Scientist: The target is NifU-like protein from Bacillota: MNEHDKHHAEKEVLDSLHGKYSETVIDHAKNPRNLGSLPKSDGFAQSMSAECGDTLSMWVSVQNDTITRATFWTDGCVPTLASGSITTVLAKGRSVQEAKSISKDEIMEALGGLPEVHEHCAEWAAETLNMAIEDYLELARIKRKNLT

The starting nanobody, numbered sequentially along its chain, is: DVQLVESGGGLVQPGGSLRLSCAASGRIYDLPFIGWFRQAPGKEREFVVAILVGGSTKDAVSLEGRFTISRDNAKNTVYLQINSLRPEDTAVYYCASGAPTRVGGPPTVEDVDYWGQGTLVTVSS

All structures and binding outcomes here are computed rather than measured.

In the model, do R27N, D30E and V103I together tighten or loosen the complex?

Colleague: They loosen the predicted complex greatly. In the parent sequence, R27 in CDR1 forms a salt bridge with target D135, D30 makes a backbone hydrogen bond with target Q46, and V103 in CDR3 rests against target L81. Asparagine cannot keep a salt bridge, but the variant has no reliable placement, and the three effects can't be separated.

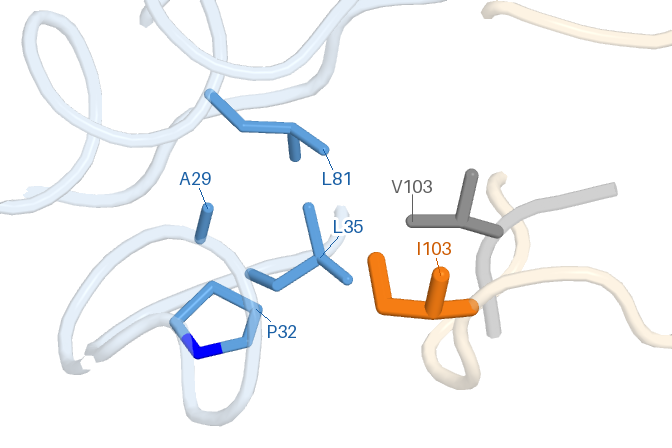
V103I near target A29, P32, L35 and L81, with the old side chain gray, the new one orange and target residues blue. Here and below, any dashes link polar atoms that lie close in one sampled model; the text follows the consensus of the predictions, so the two can differ.

Scientist: Hypothetically, would R27K, P32D and G54S make binding worse or better?

Colleague: Much worse, by prediction, with no dependable binding position. Lysine keeps the charge at 27, and G54 in CDR2 only grazes target D75. Binder P32, though, lies against target W59 and W73. Putting a charge against those rings is a plausible cause, although it isn't isolated.

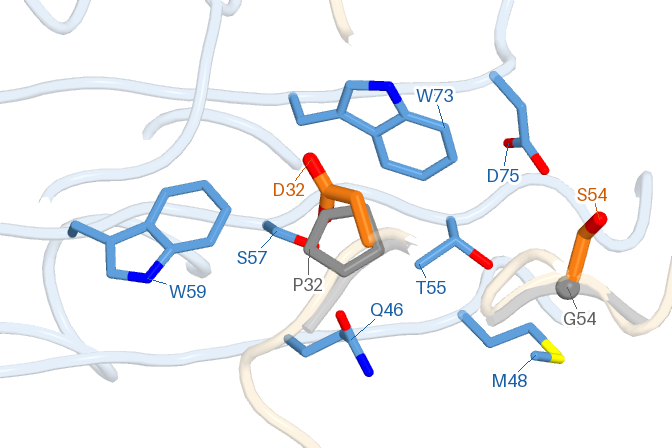
P32D and G54S overlaid on the parent's pose, near target T55, W59, W73 and D75.

Scientist: I'm tempted to drop V53I from the panel. Would I miss a better binder?

Colleague: No, drop it; predicted binding falls sharply. V53 in CDR2 nestles against T55 and W73 on the target's strands. With just one more carbon, the model finds no convincing complex, which suggests there is little spare room.

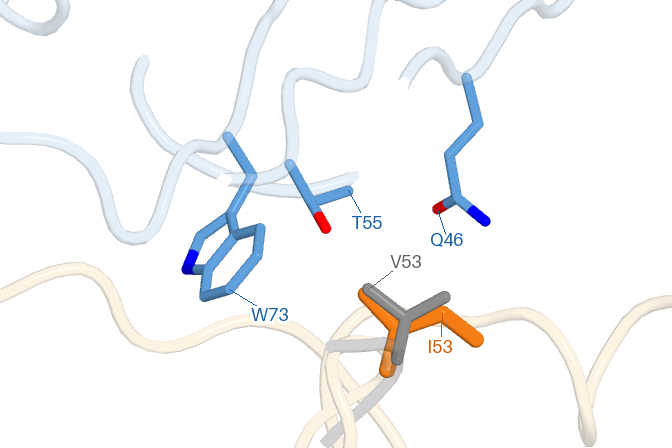
V53I beside target Q46, T55 and W73.

Scientist: Does T101G tighten or loosen the modelled complex?

Colleague: It loosens it considerably. T101 in CDR3 brushes target L35 and G36, and glycine still brushes L35. That small loss hardly explains the result. Glycine's flexibility may unsettle the neighboring binder residues A99 and P100, which press on target G36 and S37, and on W73, respectively.

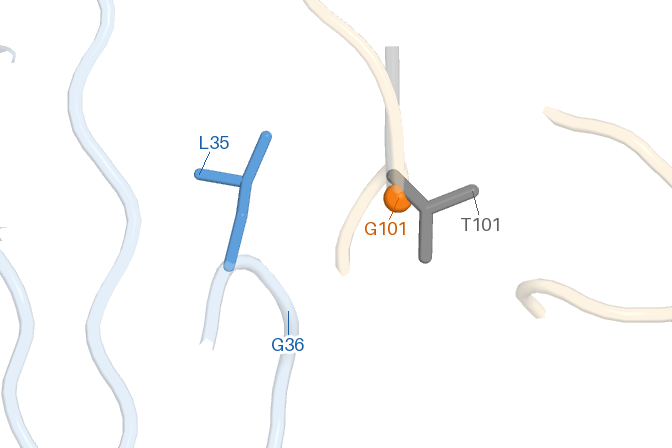
T101G beside target L35 and G36.

Scientist: Would T101G combined with D30R be worse or better than the parent sequence?

Colleague: Far worse, the prediction says. With no trustworthy pose, nothing visibly replaces D30's bond to target Q46. T101G is already very costly alone, so we learn only that arginine doesn't rescue it.

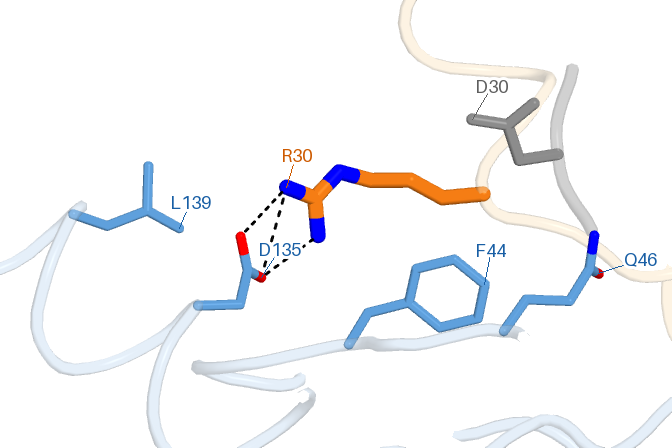
D30R near target F44, Q46, D135 and L139.

Scientist: Would skipping L31S, R102N and D113T mean missing a better binder?

Colleague: No, that variant is expected to bind much worse, and its position is unresolved. Binder L31 and R102 only skim target W59 and L35, respectively. D113 in CDR3 does more, hydrogen-bonding to target S37 and leaning on P39, but any of the three mutations could be responsible.

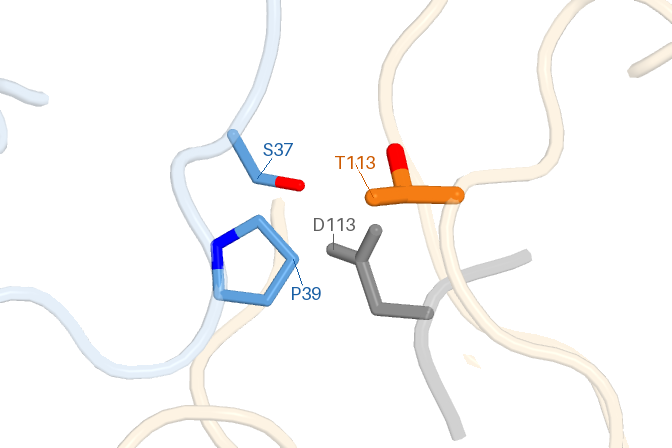
D113T beside target S37 and P39.

Scientist: What do D30K and L52F do to the computed complex?

Colleague: They tighten it. L52 in CDR2 has no consistent contact, whereas F52 packs against target W73, a natural partner for an aromatic ring. K30 gives up the backbone bond and only grazes target Q46, while binder V103 gains contact with target P32. The new ring is an appealing explanation, but the mutations come as a pair. Both enter the parent sequence.

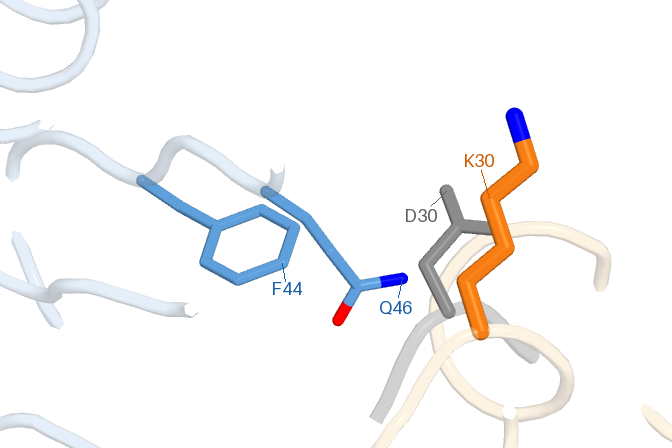
D30K near target F44 and Q46.

Scientist: Would adding Y29D, L31E and K58Y make binding worse or better?

Colleague: Better, as modelled, and all three carry forward. Their own contacts are modest. Binder position 29 goes from no stable contact to brushing target F44 and Q46, position 31 trades a light touch on W59 for one on S37, and position 58 has no lasting partner either way. However, the nanobody shifts. K30 now hydrogen-bonds to target S41, rests on F44 and makes a backbone hydrogen bond with W59, while binder Y114 meets target P39. The gain may come from that repositioning.

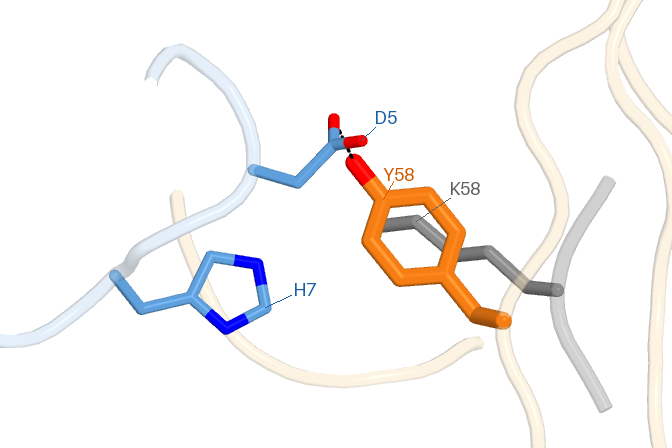
K58Y near target D5 and H7.

Scientist: Suppose I leave out P32Y, Y58D and D113S. Do I lose a better binder?

Colleague: No, predicted binding drops steeply and no credible pose emerges. Y58 has no regular partner, but D113 holds the target's S37 and P39, and binder P32 sits against its two tryptophans. Tyrosine may be too bulky there. Both replacements of this proline accompany large losses, though each comes with other mutations.

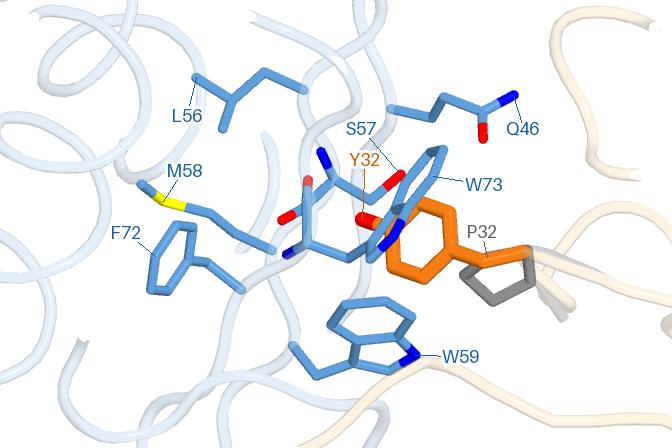
P32Y overlaid on the parent's pose, near target Q46, S57, W59 and W73.

Scientist: In the model, do F52M, R102S and G105F tighten or loosen the complex?

Colleague: They loosen the modelled complex. M52 still lies against target W73, S102 grazes target L35 as arginine does, and F105 in CDR3 loses glycine's faint contact with target H7. Flexible methionine may suit the tryptophan less than a flat ring does, but these contacts don't identify the cause.

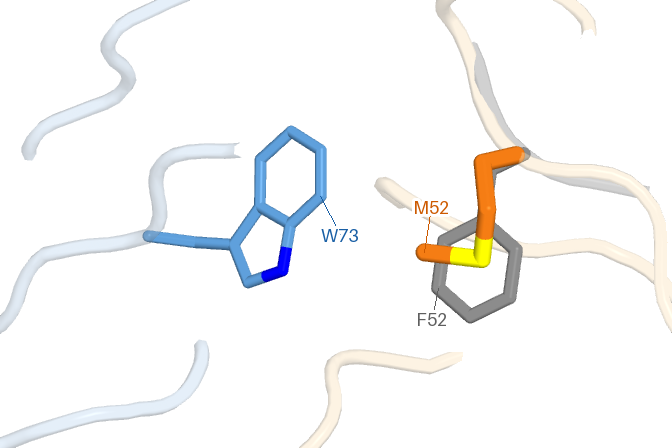
F52M beside target W73.

Scientist: Would T101P make it a worse binder or a better one?

Colleague: A much worse one, computationally, with no settled placement. Threonine's light contacts with target L35 and G36 seem too small to account for that. Since flexible glycine and rigid proline each do badly alone, I infer that threonine supports a particular shape of CDR3.

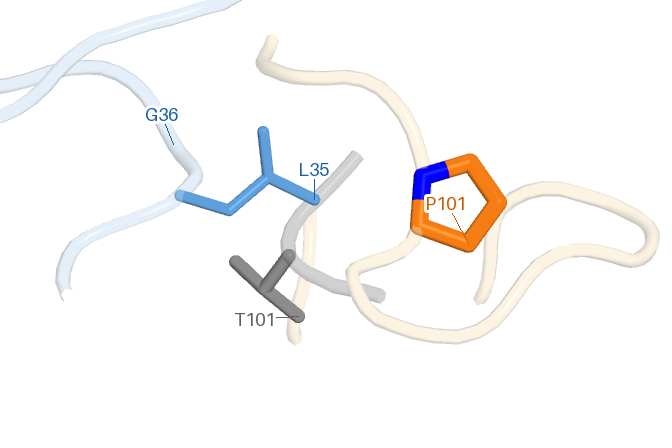
T101P overlaid on the parent's pose, beside target L35 and G36.

Scientist: I'm inclined to cut K30S with R102W. Would that cost me a better binder?

Colleague: No, expected binding is far weaker, and the model cannot place it with confidence. Serine probably lacks lysine's reach to target S41 and F44. Tryptophan also adds a large ring where R102 merely brushes target L35, so either could be at fault.

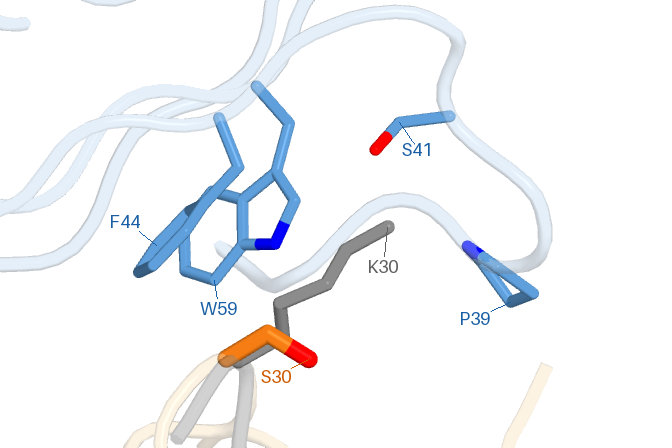
K30S near target P39, S41, F44 and W59.

Scientist: Do K30R and Y58E make the predicted complex tighter or looser?

Colleague: Looser. The nanobody moves, and R30 stays against target F44 and forms a salt bridge with D135, but loses lysine's bonds to S41 and W59. E58, like the tyrosine, has no persistent contact. The salt bridge apparently doesn't make up for the other changes.

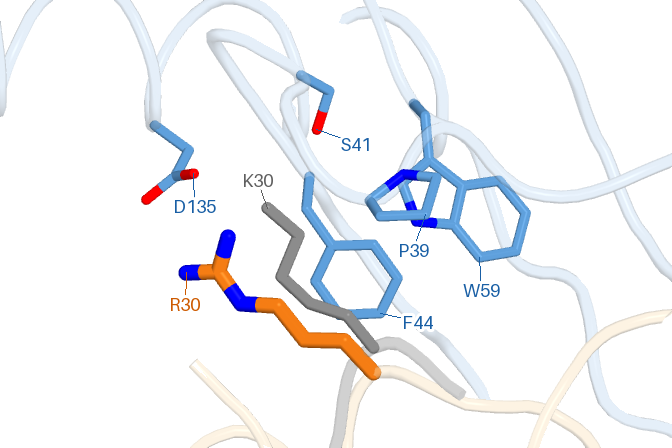
K30R among target P39, S41, F44, W59 and D135.

Scientist: Would S56T and D113S make binding worse or better?

Colleague: Neither; it is predicted to be about the same, so the parent sequence stays. Position 56 in CDR2 has no steady partner with either residue. S113 keeps the hydrogen bond to target S37 and the packing on P39, and binder E31 gains a hydrogen bond to S37 too. So the charge at 113 looks dispensable, and D113S seems a less likely cause of the earlier loss with P32Y and Y58D.

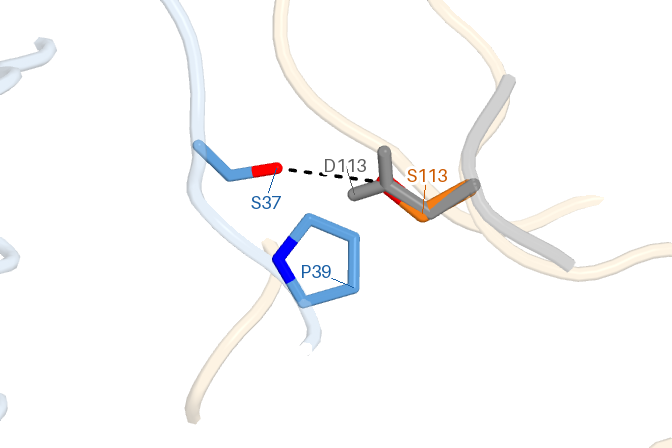
D113S beside target S37 and P39.

Scientist: If I drop K30Y with G105T, do I miss a better binder?

Colleague: No, modelled binding declines. In a shifted pose, Y30 packs against target L38, F44 and W59, and hydrogen-bonds to S41, W59 and the backbone of L38 and S41. That is a richer network than lysine's, so those contacts don't explain the decline. T105 loses the light touch on target H7. Both variants that replace G105 rank lower, so glycine may matter, though neither isolates it.

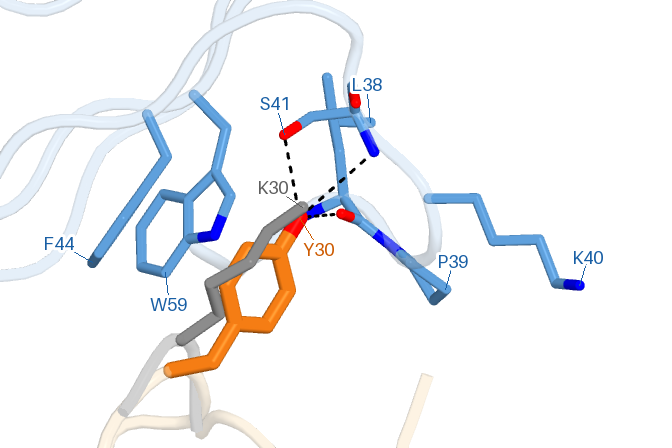
K30Y among target L38, P39, S41, F44 and W59.

Scientist: Does I28T tighten or loosen the computed complex?

Colleague: It tightens it, and the mutation is kept. Neither residue at this CDR1 position makes a stable target contact, so the effect is presumably indirect. A smaller, more polar side chain might help the loop present K30 and P32.

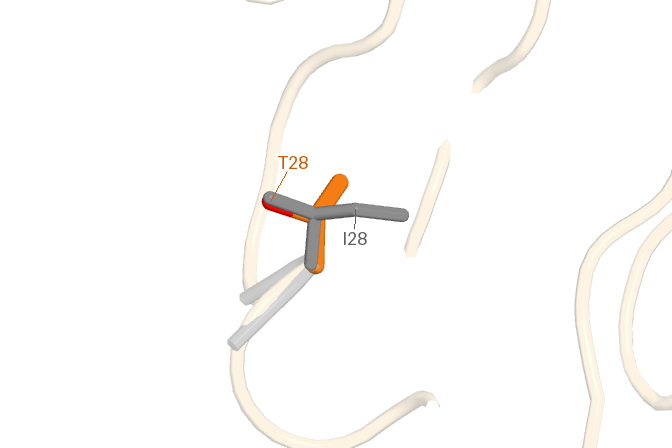
I28T, with no target residue close enough to be drawn.

Scientist: Which design is best overall, and what does this target want?

Colleague: The one from that round, carrying I28T, Y29D, D30K, L31E, L52F and K58Y. It is predicted to bind far better than the starting nanobody, with a confidently modelled interface.

Its sequence is: DVQLVESGGGLVQPGGSLRLSCAASGRTDKEPFIGWFRQAPGKEREFVVAIFVGGSTYDAVSLEGRFTISRDNAKNTVYLQINSLRPEDTAVYYCASGAPTRVGGPPTVEDVDYWGQGTLVTVSS

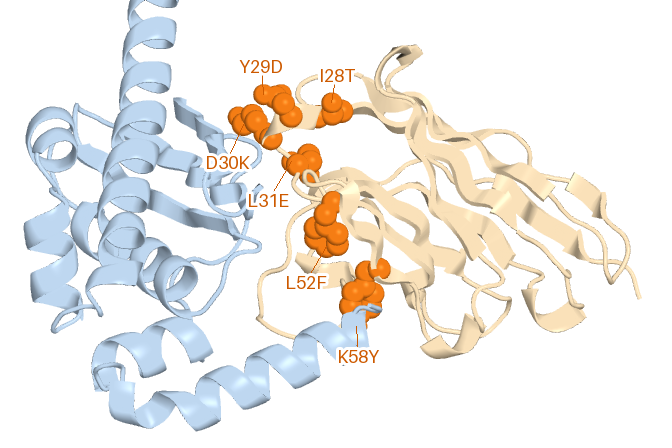
The final complex, with the target pale blue, the binder pale orange and side chains that differ from the start as orange spheres.

Colleague: The predictions favor closely fitting nonpolar side chains around target W73, supplied by binder P32, F52, V53 and P100. Proline at 32 also covers target W59, and valine at 53 meets T55. At binder position 30 they favor lysine, which reaches target S41, F44 and W59.

CDR3 holds the target's loop, with A99 on G36 and S37, and Y114 on P39. Binder position 113 suits a small hydrogen-bonding residue facing target S37, either aspartate or serine. Binder V103 covers target P32 and L81, and in this design binder Y58 rests on target E3. Threonine is favored at binder positions 28 and 101, despite little or no direct contact.

The clearest things to avoid are isoleucine at 53 and glycine or proline at 101. Charge or bulk at binder position 32, and replacing K30, R102 or G105, also look risky, although that evidence comes only from combined mutations.